# Substitutions in a minibinder against flagellar assembly protein H

Glycine recurs at every fourth position along one helix of the target, leaving a strip of nearly bare backbone flanked by charged side chains. The target is flagellar assembly protein H from Pelotomaculum sp. PtaU1.Bin035, possibly just one domain of it, and the binder is an 83-residue design with two helices at the interface. All structures and binding effects here come from computation, not experiment.

Target sequence: MIEKAKRDEVSALAGARAEGKAEGKAEGRAEGKAEGRQEAICMYLRARFGDASQGLQQQIGEISKLEALDKIINKIYTANSLEEARAVIDGATK

Starting binder: MSARELARRALERRDEGREEGYREMKEAALRINARNLEEIRRRLPPEEARRRAKELSEALRRFMEAVGGLEEELAERAARRAQ

Structure prediction before any mutation:
């Protein structure tokens, strides 16, 4: 826990220095929103398909654009298999 | 303002964004699940529709529980920062 908090602080410090204060605030929130969507999509994949979705979860972690995550959100709940879920995810990144 | 304070505020902004993402995902899950259930009733024989609806409801329940855990984690971080 303490080591995790230190890593989070270091990451946030680097982000703040790179972005500037005002712009960093807006970009930090948008970055968090993308992370929240990624995390929730992964929770859905695990809840629906179990550990067999590990590869897709890793793929989701590489998608940071909110627009792509939005496309996935709107279609992923209709997937009935891992193959269909993969198609949804692959199609959002094209 | 110190570098530590800037980092702390940036983390707060990221966590605020995370909460927004979780909320949007929960809202989408509810909306789309309702749509899926309606389509299932329309398209499938009654026994298959009931089986499918049970599967979707259980997946939704597990998803909501998992996201709730993430939200609790955010609340704990916020409380820790306030101290």
């Amino acid at each position: 826990m303490i080591e995790k908090a230190k890593r989070d602080e270091v990451s946030a410090l680097a982000g703040a220095r790179a972005e500037g204060k005002a712009e960093g605030k807006a970009e930090g929130r948008a970055e968090g929103k993308a992370e929240g969507r990624q995390e929730a999509i992964c929770m859905y994949l695990r809840a629906r398909f179990g550990d067999a979705s590990q590869g897709l979860q890793q793929q989701i972690g590489e998608i940071s654009k909110l627009e792509a995550l939005d496309k996935i959100i709107n279609k992923i709940y209709t997937a009935n298999s891992l193959e269909e879920a993969r198609a949804v995810i692959d199609g959002a990144t094209k | 303002m110190s570098a530590r304070e800037l980092a702390r505020r940036a983390l707060e902004r990221r966590d605020e964004g995370r909460e927004e993402g979780y909320r949007e995902m929960k809202e989408a899950a509810l909306r789309i699940n309702a749509r899926n259930l309606e389509e299932i009733r329309r398209r499938l024989p009654p026994e298959e529709a009931r089986r499918r609806a049970k599967e979707l409801s259980e997946a939704l329940r597990r998803f909501m529980e998992a996201v709730g855990g993430l939200e609790e984690e955010l609340a704990e971080r916020a409380a820790r920062r306030a101290q």

Each variant is built on the running best and compared with it. Substitutions are always in the binder.

## 1. Leu6Arg

Consider Leu6Arg, in the first helix, where leucine only grazes target Ala16 and Lys21. Predicted affinity is neither raised nor lowered. The arginine finds no lasting partner, which suggests a peripheral position. The starting design remains the running best.

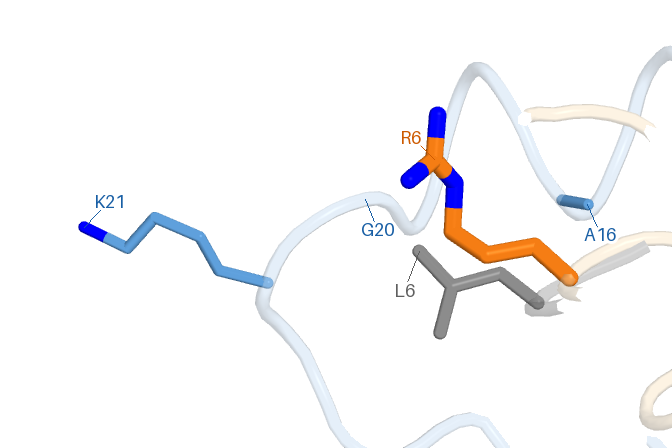
Leu6Arg beside target Ala16, Gly20 and Lys21, with the old side chain gray, the new one orange and target residues blue. The close-ups each come from a single predicted structure, whose polar contacts are dashed; some don't hold up in repeat predictions, and the text doesn't count them.

## 2. Met1Pro/Arg13Phe/Glu16Phe

Binder Met1 brushes target Lys21, Arg13 rests on target Lys25, and Glu16 forms a salt bridge with target Arg29. With all three replaced, predicted binding is greatly diminished. No reliable pose emerges. Two phenylalanines may suit this charged stretch poorly, but the effects cannot be separated. The variant is dropped.

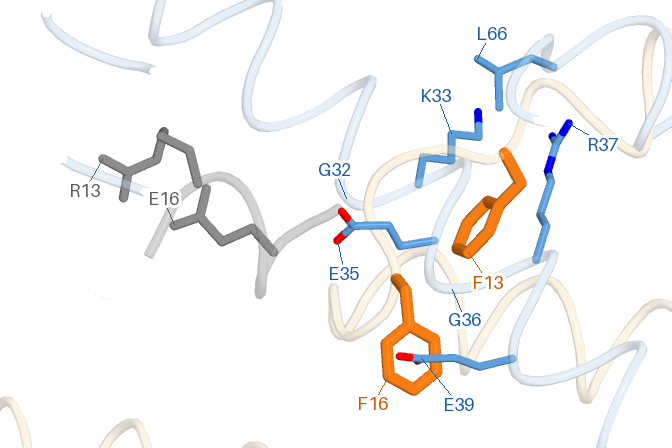
Arg13Phe/Glu16Phe laid onto the earlier pose, with target residues including Lys33, Glu35 and Arg37.

## 3. Tyr22Phe

Binder Tyr22 lies against target Gly36 and hydrogen-bonds to target Glu39. The phenylalanine variant is predicted to bind far less tightly than the running best. It has no convincing placement and is set aside. Only the hydroxyl is removed, so its bond to Glu39 probably helps fix the helix in position.

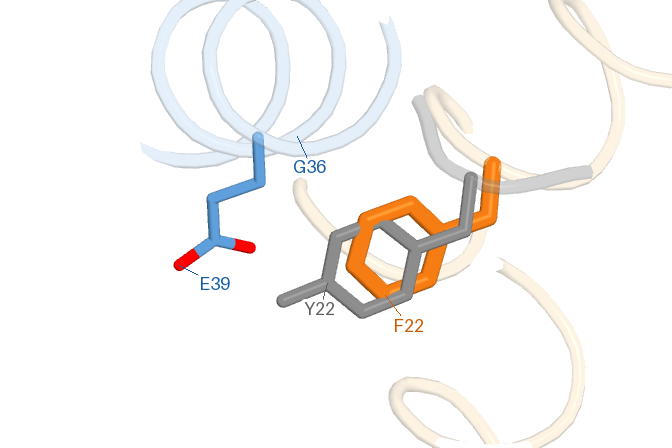
Tyr22Phe with target Gly36 and Glu39.

## 4. Leu6Arg/Gly21Ala/Asn33Phe

Consider three substitutions in the first helix. Leu6 grazes the target as before, Gly21 sits in light contact with target Lys33, Gly36 and Arg37, and Asn33 has no steady partner. Predicted affinity is raised, and this variant becomes the running best.

The pose shifts. Ala21 now packs against those same three target residues, while Arg6 skims target Ala22 and Phe33 skims target Tyr77. Alanine favors a helix, and its methyl plausibly fills a shallow gap, though the gain belongs to the set as a whole.

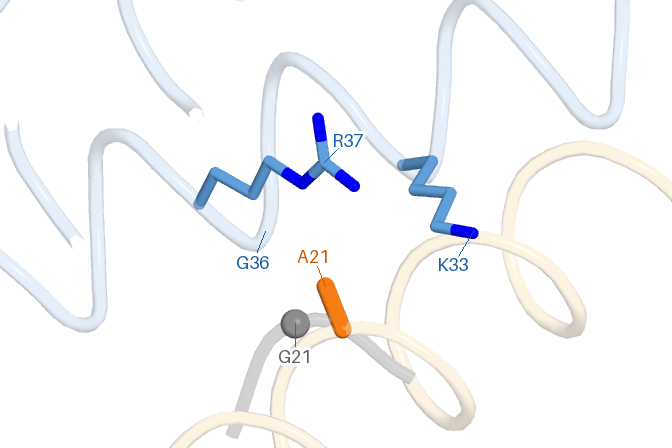
Gly21Ala with target Lys33, Gly36 and Arg37.

## 5. Gly17Arg/Ala28Glu/Ile32Val

Binder Gly17 lightly meets target Arg29, Gly32 and Lys33, Ala28 makes no steady contact, and Ile32 leans on target Tyr77. In the mutant, modelled binding is sharply diminished. No credible pose is found, and the variant is discarded. Arg17 could crowd the helices and repel its basic neighbors, but the other substitutions may contribute.

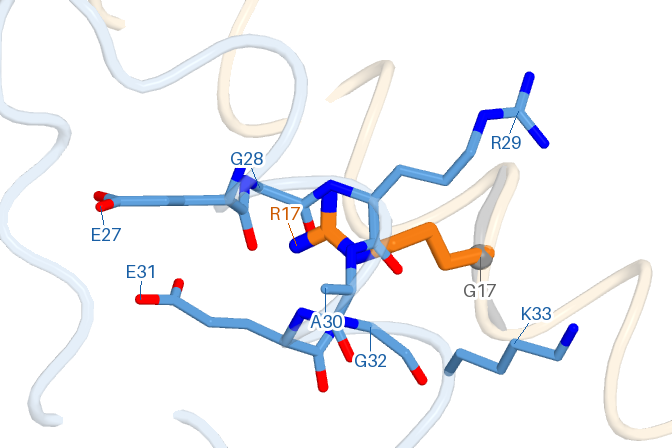
Gly17Arg laid onto the earlier pose, with target residues including Arg29, Gly32 and Lys33.

## 6. Gly17Ser

This variant changes only Gly17, opposite target Arg29, Gly32 and Lys33. It is expected to bind much less tightly than the running best. Even serine leaves the pose unresolved, suggesting that a side chain is costly where the backbones approach so closely. Glycine stays.

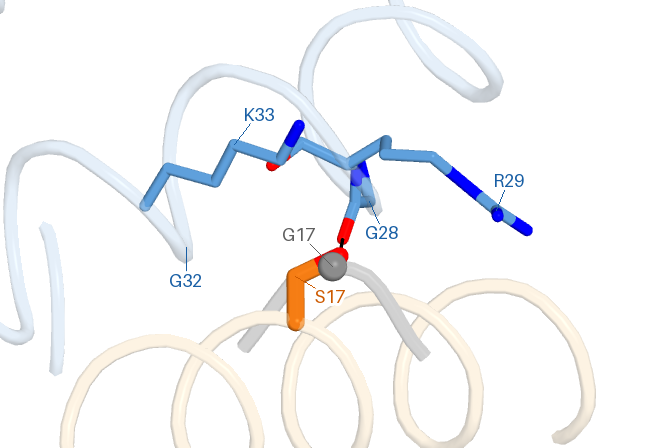
Gly17Ser with target Gly28, Arg29, Gly32 and Lys33.

## 7. Ala21Ile/Phe33Tyr/Phe63Tyr

Consider enlarging three binder residues. Ala21 packs against target Lys33, Gly36 and Arg37, Phe33 grazes target Tyr77, and Phe63, in the second helix, rests on target Ala40, Met43 and Tyr44. Predicted affinity is lowered steeply.

In a shifted pose, Ile21 meets target Gly36, Arg37 and Ala40, Tyr33 makes a backbone hydrogen bond with target Tyr77, and Tyr63 lies against target Tyr44, Ile76 and Tyr77. Binder Arg13 and Arg14 lose their packing on target Gly28. The added bulk may lever the helix off the glycine strip. None of the three is kept.

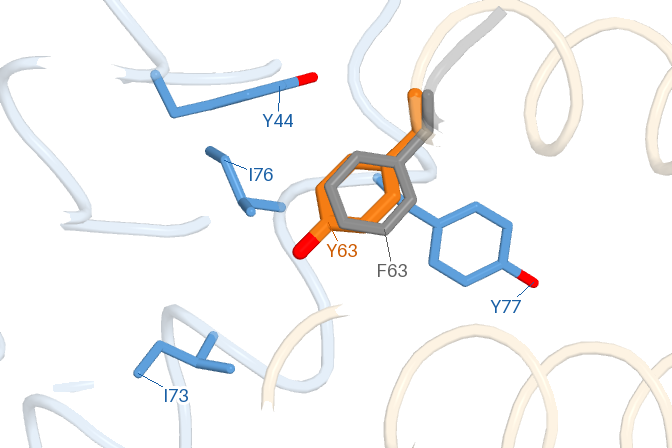
Phe63Tyr with target Tyr44, Ile73, Ile76 and Tyr77, the old binder laid onto the new pose.

## 8. Glu65Pro

Binder Glu65, in the second helix, has no lasting target contact. In the proline mutant, computed binding is diminished. Pro65 also has no partner, yet the binder docks differently. Proline lacks the amide hydrogen a helix needs, so it may distort the segment carrying binder Phe63. Glutamate is retained.

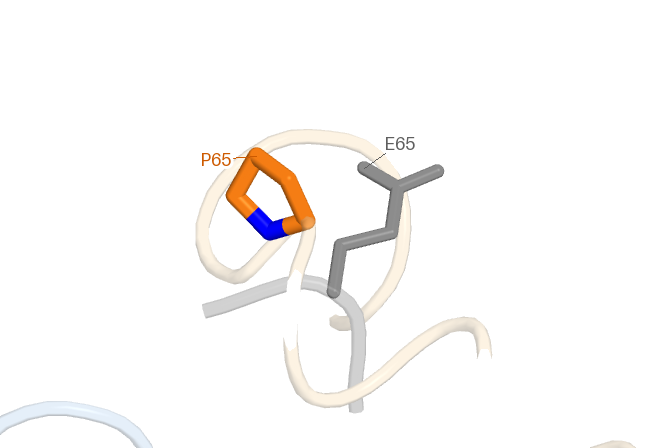
Glu65Pro, with no target residue near enough to draw.

## 9. Tyr22Arg

Binder Tyr22, which covers target Gly36 and bonds to target Glu39, here becomes arginine. The variant is predicted to bind far less tightly. It yields no dependable pose and is dropped. Arginine could in principle pair with Glu39, but taken with Tyr22Phe, the result suggests that both ring and hydroxyl matter.

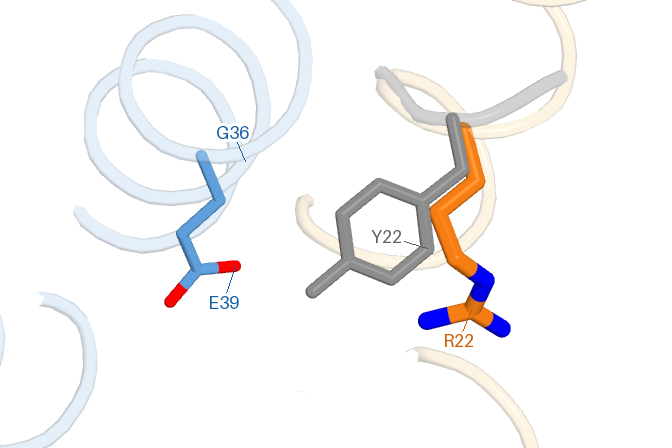
Tyr22Arg laid onto the earlier pose, with target Gly36 and Glu39.

## 10. Ala28Pro/Leu56Ile/Glu73Ala

Consider substitutions in both helices. Binder Ala28 has no steady partner, Leu56 brushes target Arg48, and Glu73 pairs with target Arg7 while lying near the like-charged target Asp8. Predicted affinity is greatly lowered.

None of the new residues holds a contact, and binder Met25 loses target Ile41. A proline within the first helix is a likely culprit, although the lost salt bridge may also count. The running best stands.

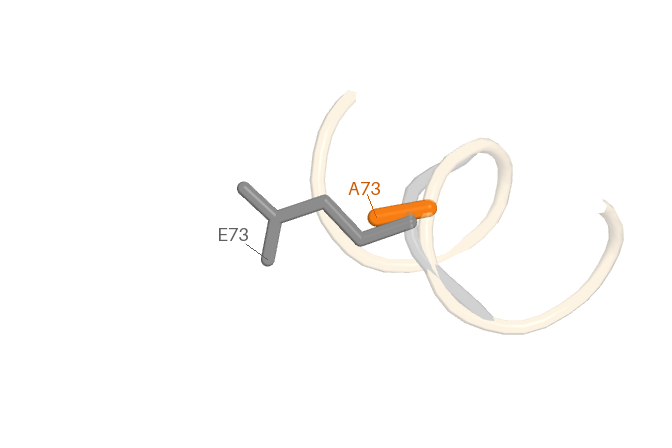
Glu73Ala, the old binder laid onto the new pose, with no target residue near enough to draw.

## 11. Ala59Ile

Binder Ala59, in the second helix, packs against target Arg48. In the isoleucine mutant, predicted binding is greatly enhanced, making it the running best. Ile59 has the same partner, so the contacts alone do not explain the size of the gain. Its larger nonpolar surface may cover more of the arginine's aliphatic stem.

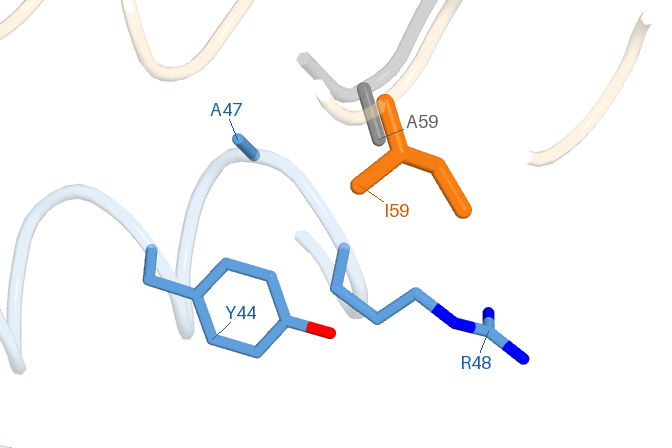
Ala59Ile with target Tyr44, Ala47 and Arg48.

## 12. Glu19Lys/Met25Ala/Ala28Ile

Binder Glu19 has no steady partner. Met25 packs on target Ala40, Ile41 and Ile73 and makes a backbone hydrogen bond with target Tyr77, while Ala28 now grazes Ile73 and Tyr77. The variant is predicted to bind more tightly, and all three substitutions are carried forward.

Lys19 remains free. Ala25 keeps Ile73 and the hydrogen bond, and Ile28 packs against target Ile73, Asn74 and Tyr77. Moving bulk one turn along the helix may fit this largely nonpolar patch better, though no substitution is tested alone.

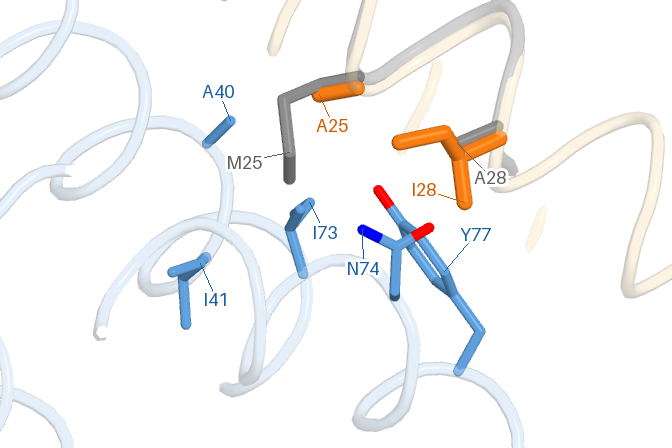
Met25Ala/Ala28Ile with target Ala40, Ile41, Ile73, Asn74 and Tyr77.

## 13. Arg13Trp/Arg14Asn/Arg52Gln

Consider replacing three binder arginines. Arg13 lies on target Lys25 and Gly28. Arg14 packs on target Gly28 and Glu31 and forms salt bridges with Glu31 and Glu35. Arg52 hydrogen-bonds to target Asn80, close to the like-charged target Arg48. Predicted affinity is essentially unchanged.

Trp13 spreads over target Gly24, Lys25 and Gly28, Asn14 meets target Gly32 and hydrogen-bonds to Glu35, and Gln52 disengages. New packing and reduced repulsion may offset the lost bonds. The running best is kept.

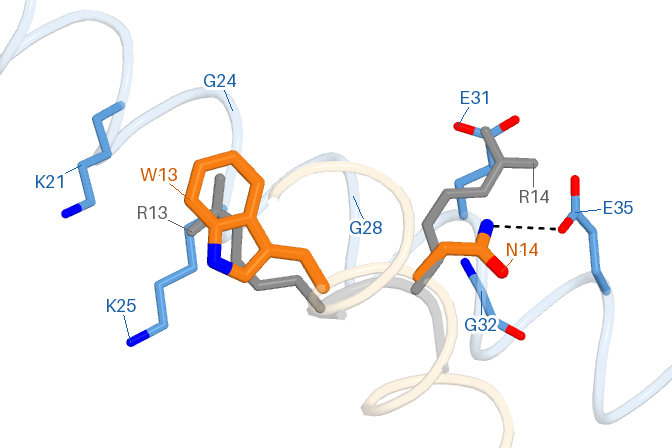
Arg13Trp/Arg14Asn with target residues including Gly24, Lys25, Gly28, Gly32 and Glu35.

## 14. Ala25Glu/Phe33Trp/Phe63Tyr

Binder Ala25 touches target Ile73 and Tyr77. Phe33 now packs on target Tyr44 and Tyr77, and Phe63 on both tyrosines and target Met43. In the mutant, modelled binding is severely diminished.

The binder adopts another pose. Glu25 forms a salt bridge with target Arg37, Trp33 loses steady contact, and Tyr63 moves to target Glu39 and Ala40, bonding to the backbone of Gly36. These polar contacts apparently cannot replace the aromatic cluster, and the variant is dropped.

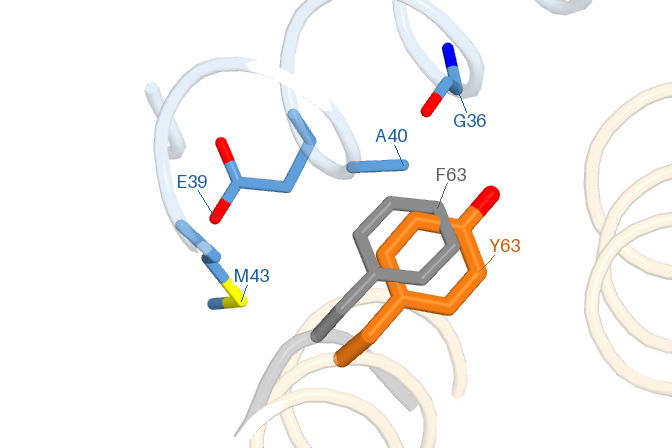
Phe63Tyr with target Gly36, Glu39, Ala40 and Met43, the old binder laid onto the new pose.

## 15. Arg13Glu/Gly17Glu/Ile28Gln

Binder Arg13 rests on target Lys25 and Gly28, Gly17 skims target Arg29, Gly32 and Lys33, and Ile28 packs on target Ile73, Asn74 and Tyr77. The variant is expected to bind less tightly and is not kept.

Glu13 adds target Arg29 to its contacts, and Glu17 packs on the residues glycine only skimmed. Gln28 bonds to Asn74 and keeps Tyr77 but loses Ile73. Binder Arg18 loses its backbone hydrogen bond with target Gly32. A side chain at 17 can thus be accommodated in this combination, perhaps at the price of easing the helices apart.

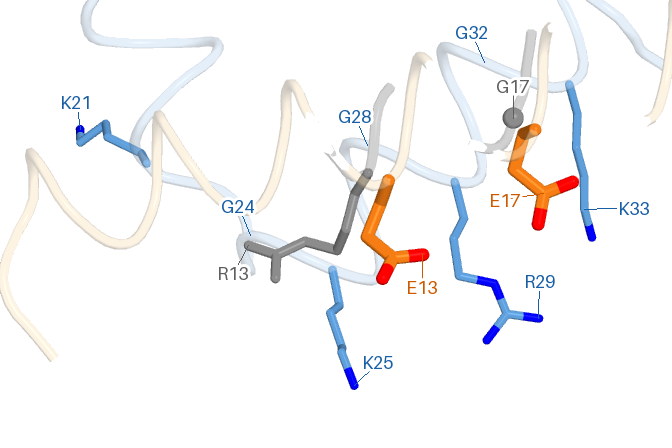
Arg13Glu/Gly17Glu with target residues including Lys25, Gly28, Arg29, Gly32 and Lys33.

## 16. Glu24Asn/Arg52Ile/Phe63Glu

Consider replacing binder Glu24, which forms salt bridges with target Lys33 and Arg37, Arg52, which bonds to target Asn80, and Phe63, which sits against target Met43, Tyr44 and Tyr77. Predicted affinity is lowered.

The pose changes, with Asn24 just reaching Arg37 and Ile52 and Glu63 landing on target Ile2 and Val10, respectively. Losing the salt bridges and putting a charge in place of the ring probably both disfavor the earlier arrangement. The variant is set aside.

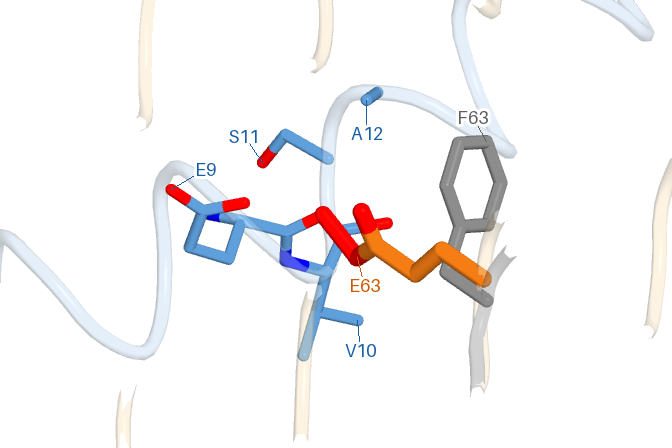
Phe63Glu with target Glu9, Val10, Ser11 and Ala12, the old binder laid onto the new pose.

## The resulting design

The best design overall is variant 12, which carries Leu6Arg/Glu19Lys/Gly21Ala/Met25Ala/Ala28Ile/Asn33Phe/Ala59Ile. It is predicted to bind far better than the starting design, with a confidently modelled interface.

Final binder: MSARERARRALERRDEGRKEAYREAKEIALRIFARNLEEIRRRLPPEEARRRAKELSEILRRFMEAVGGLEEELAERAARRAQ

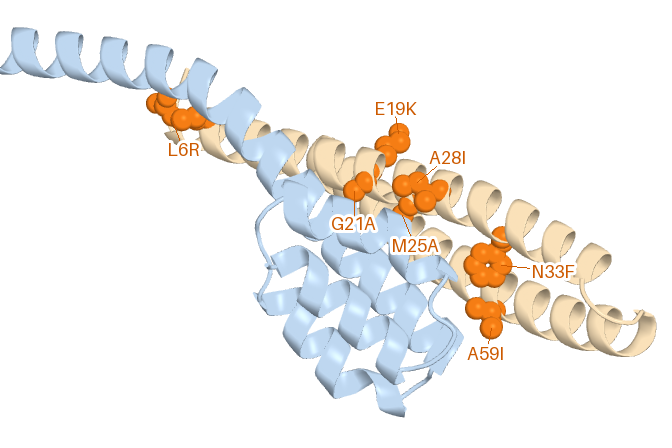
The final complex, with the target pale blue, the binder pale orange and side chains that differ from the start as orange spheres.

## What this target wants

Along the glycine strip, the predictions favor a close approach, with glycine at binder position 17, alanine at 21, and tyrosine at 22 to cover target Gly36 and bond to Glu39. Complementary charges line the edges: binder Arg18 pairs with target Glu35 and Glu39, and binder Glu20 and Glu24 with target Lys33, the latter also reaching Arg37. Binder positions 13, 14 and 52 appear more flexible.

Around target Met43, Tyr44, Ile73 and Tyr77, the predictions favor nonpolar packing from a small Ala25, isoleucines at 28 and 32, and phenylalanines at 33 and 63. Isoleucine at 59, against target Arg48, gives the clearest predicted gain from a single substitution.

The predictions disfavor a side chain at 17, replacement of Tyr22, and proline within either helix. Extra bulk at 21 and polar groups at 25, 28 or 63 also look unfavorable, although that evidence comes only from combined substitutions.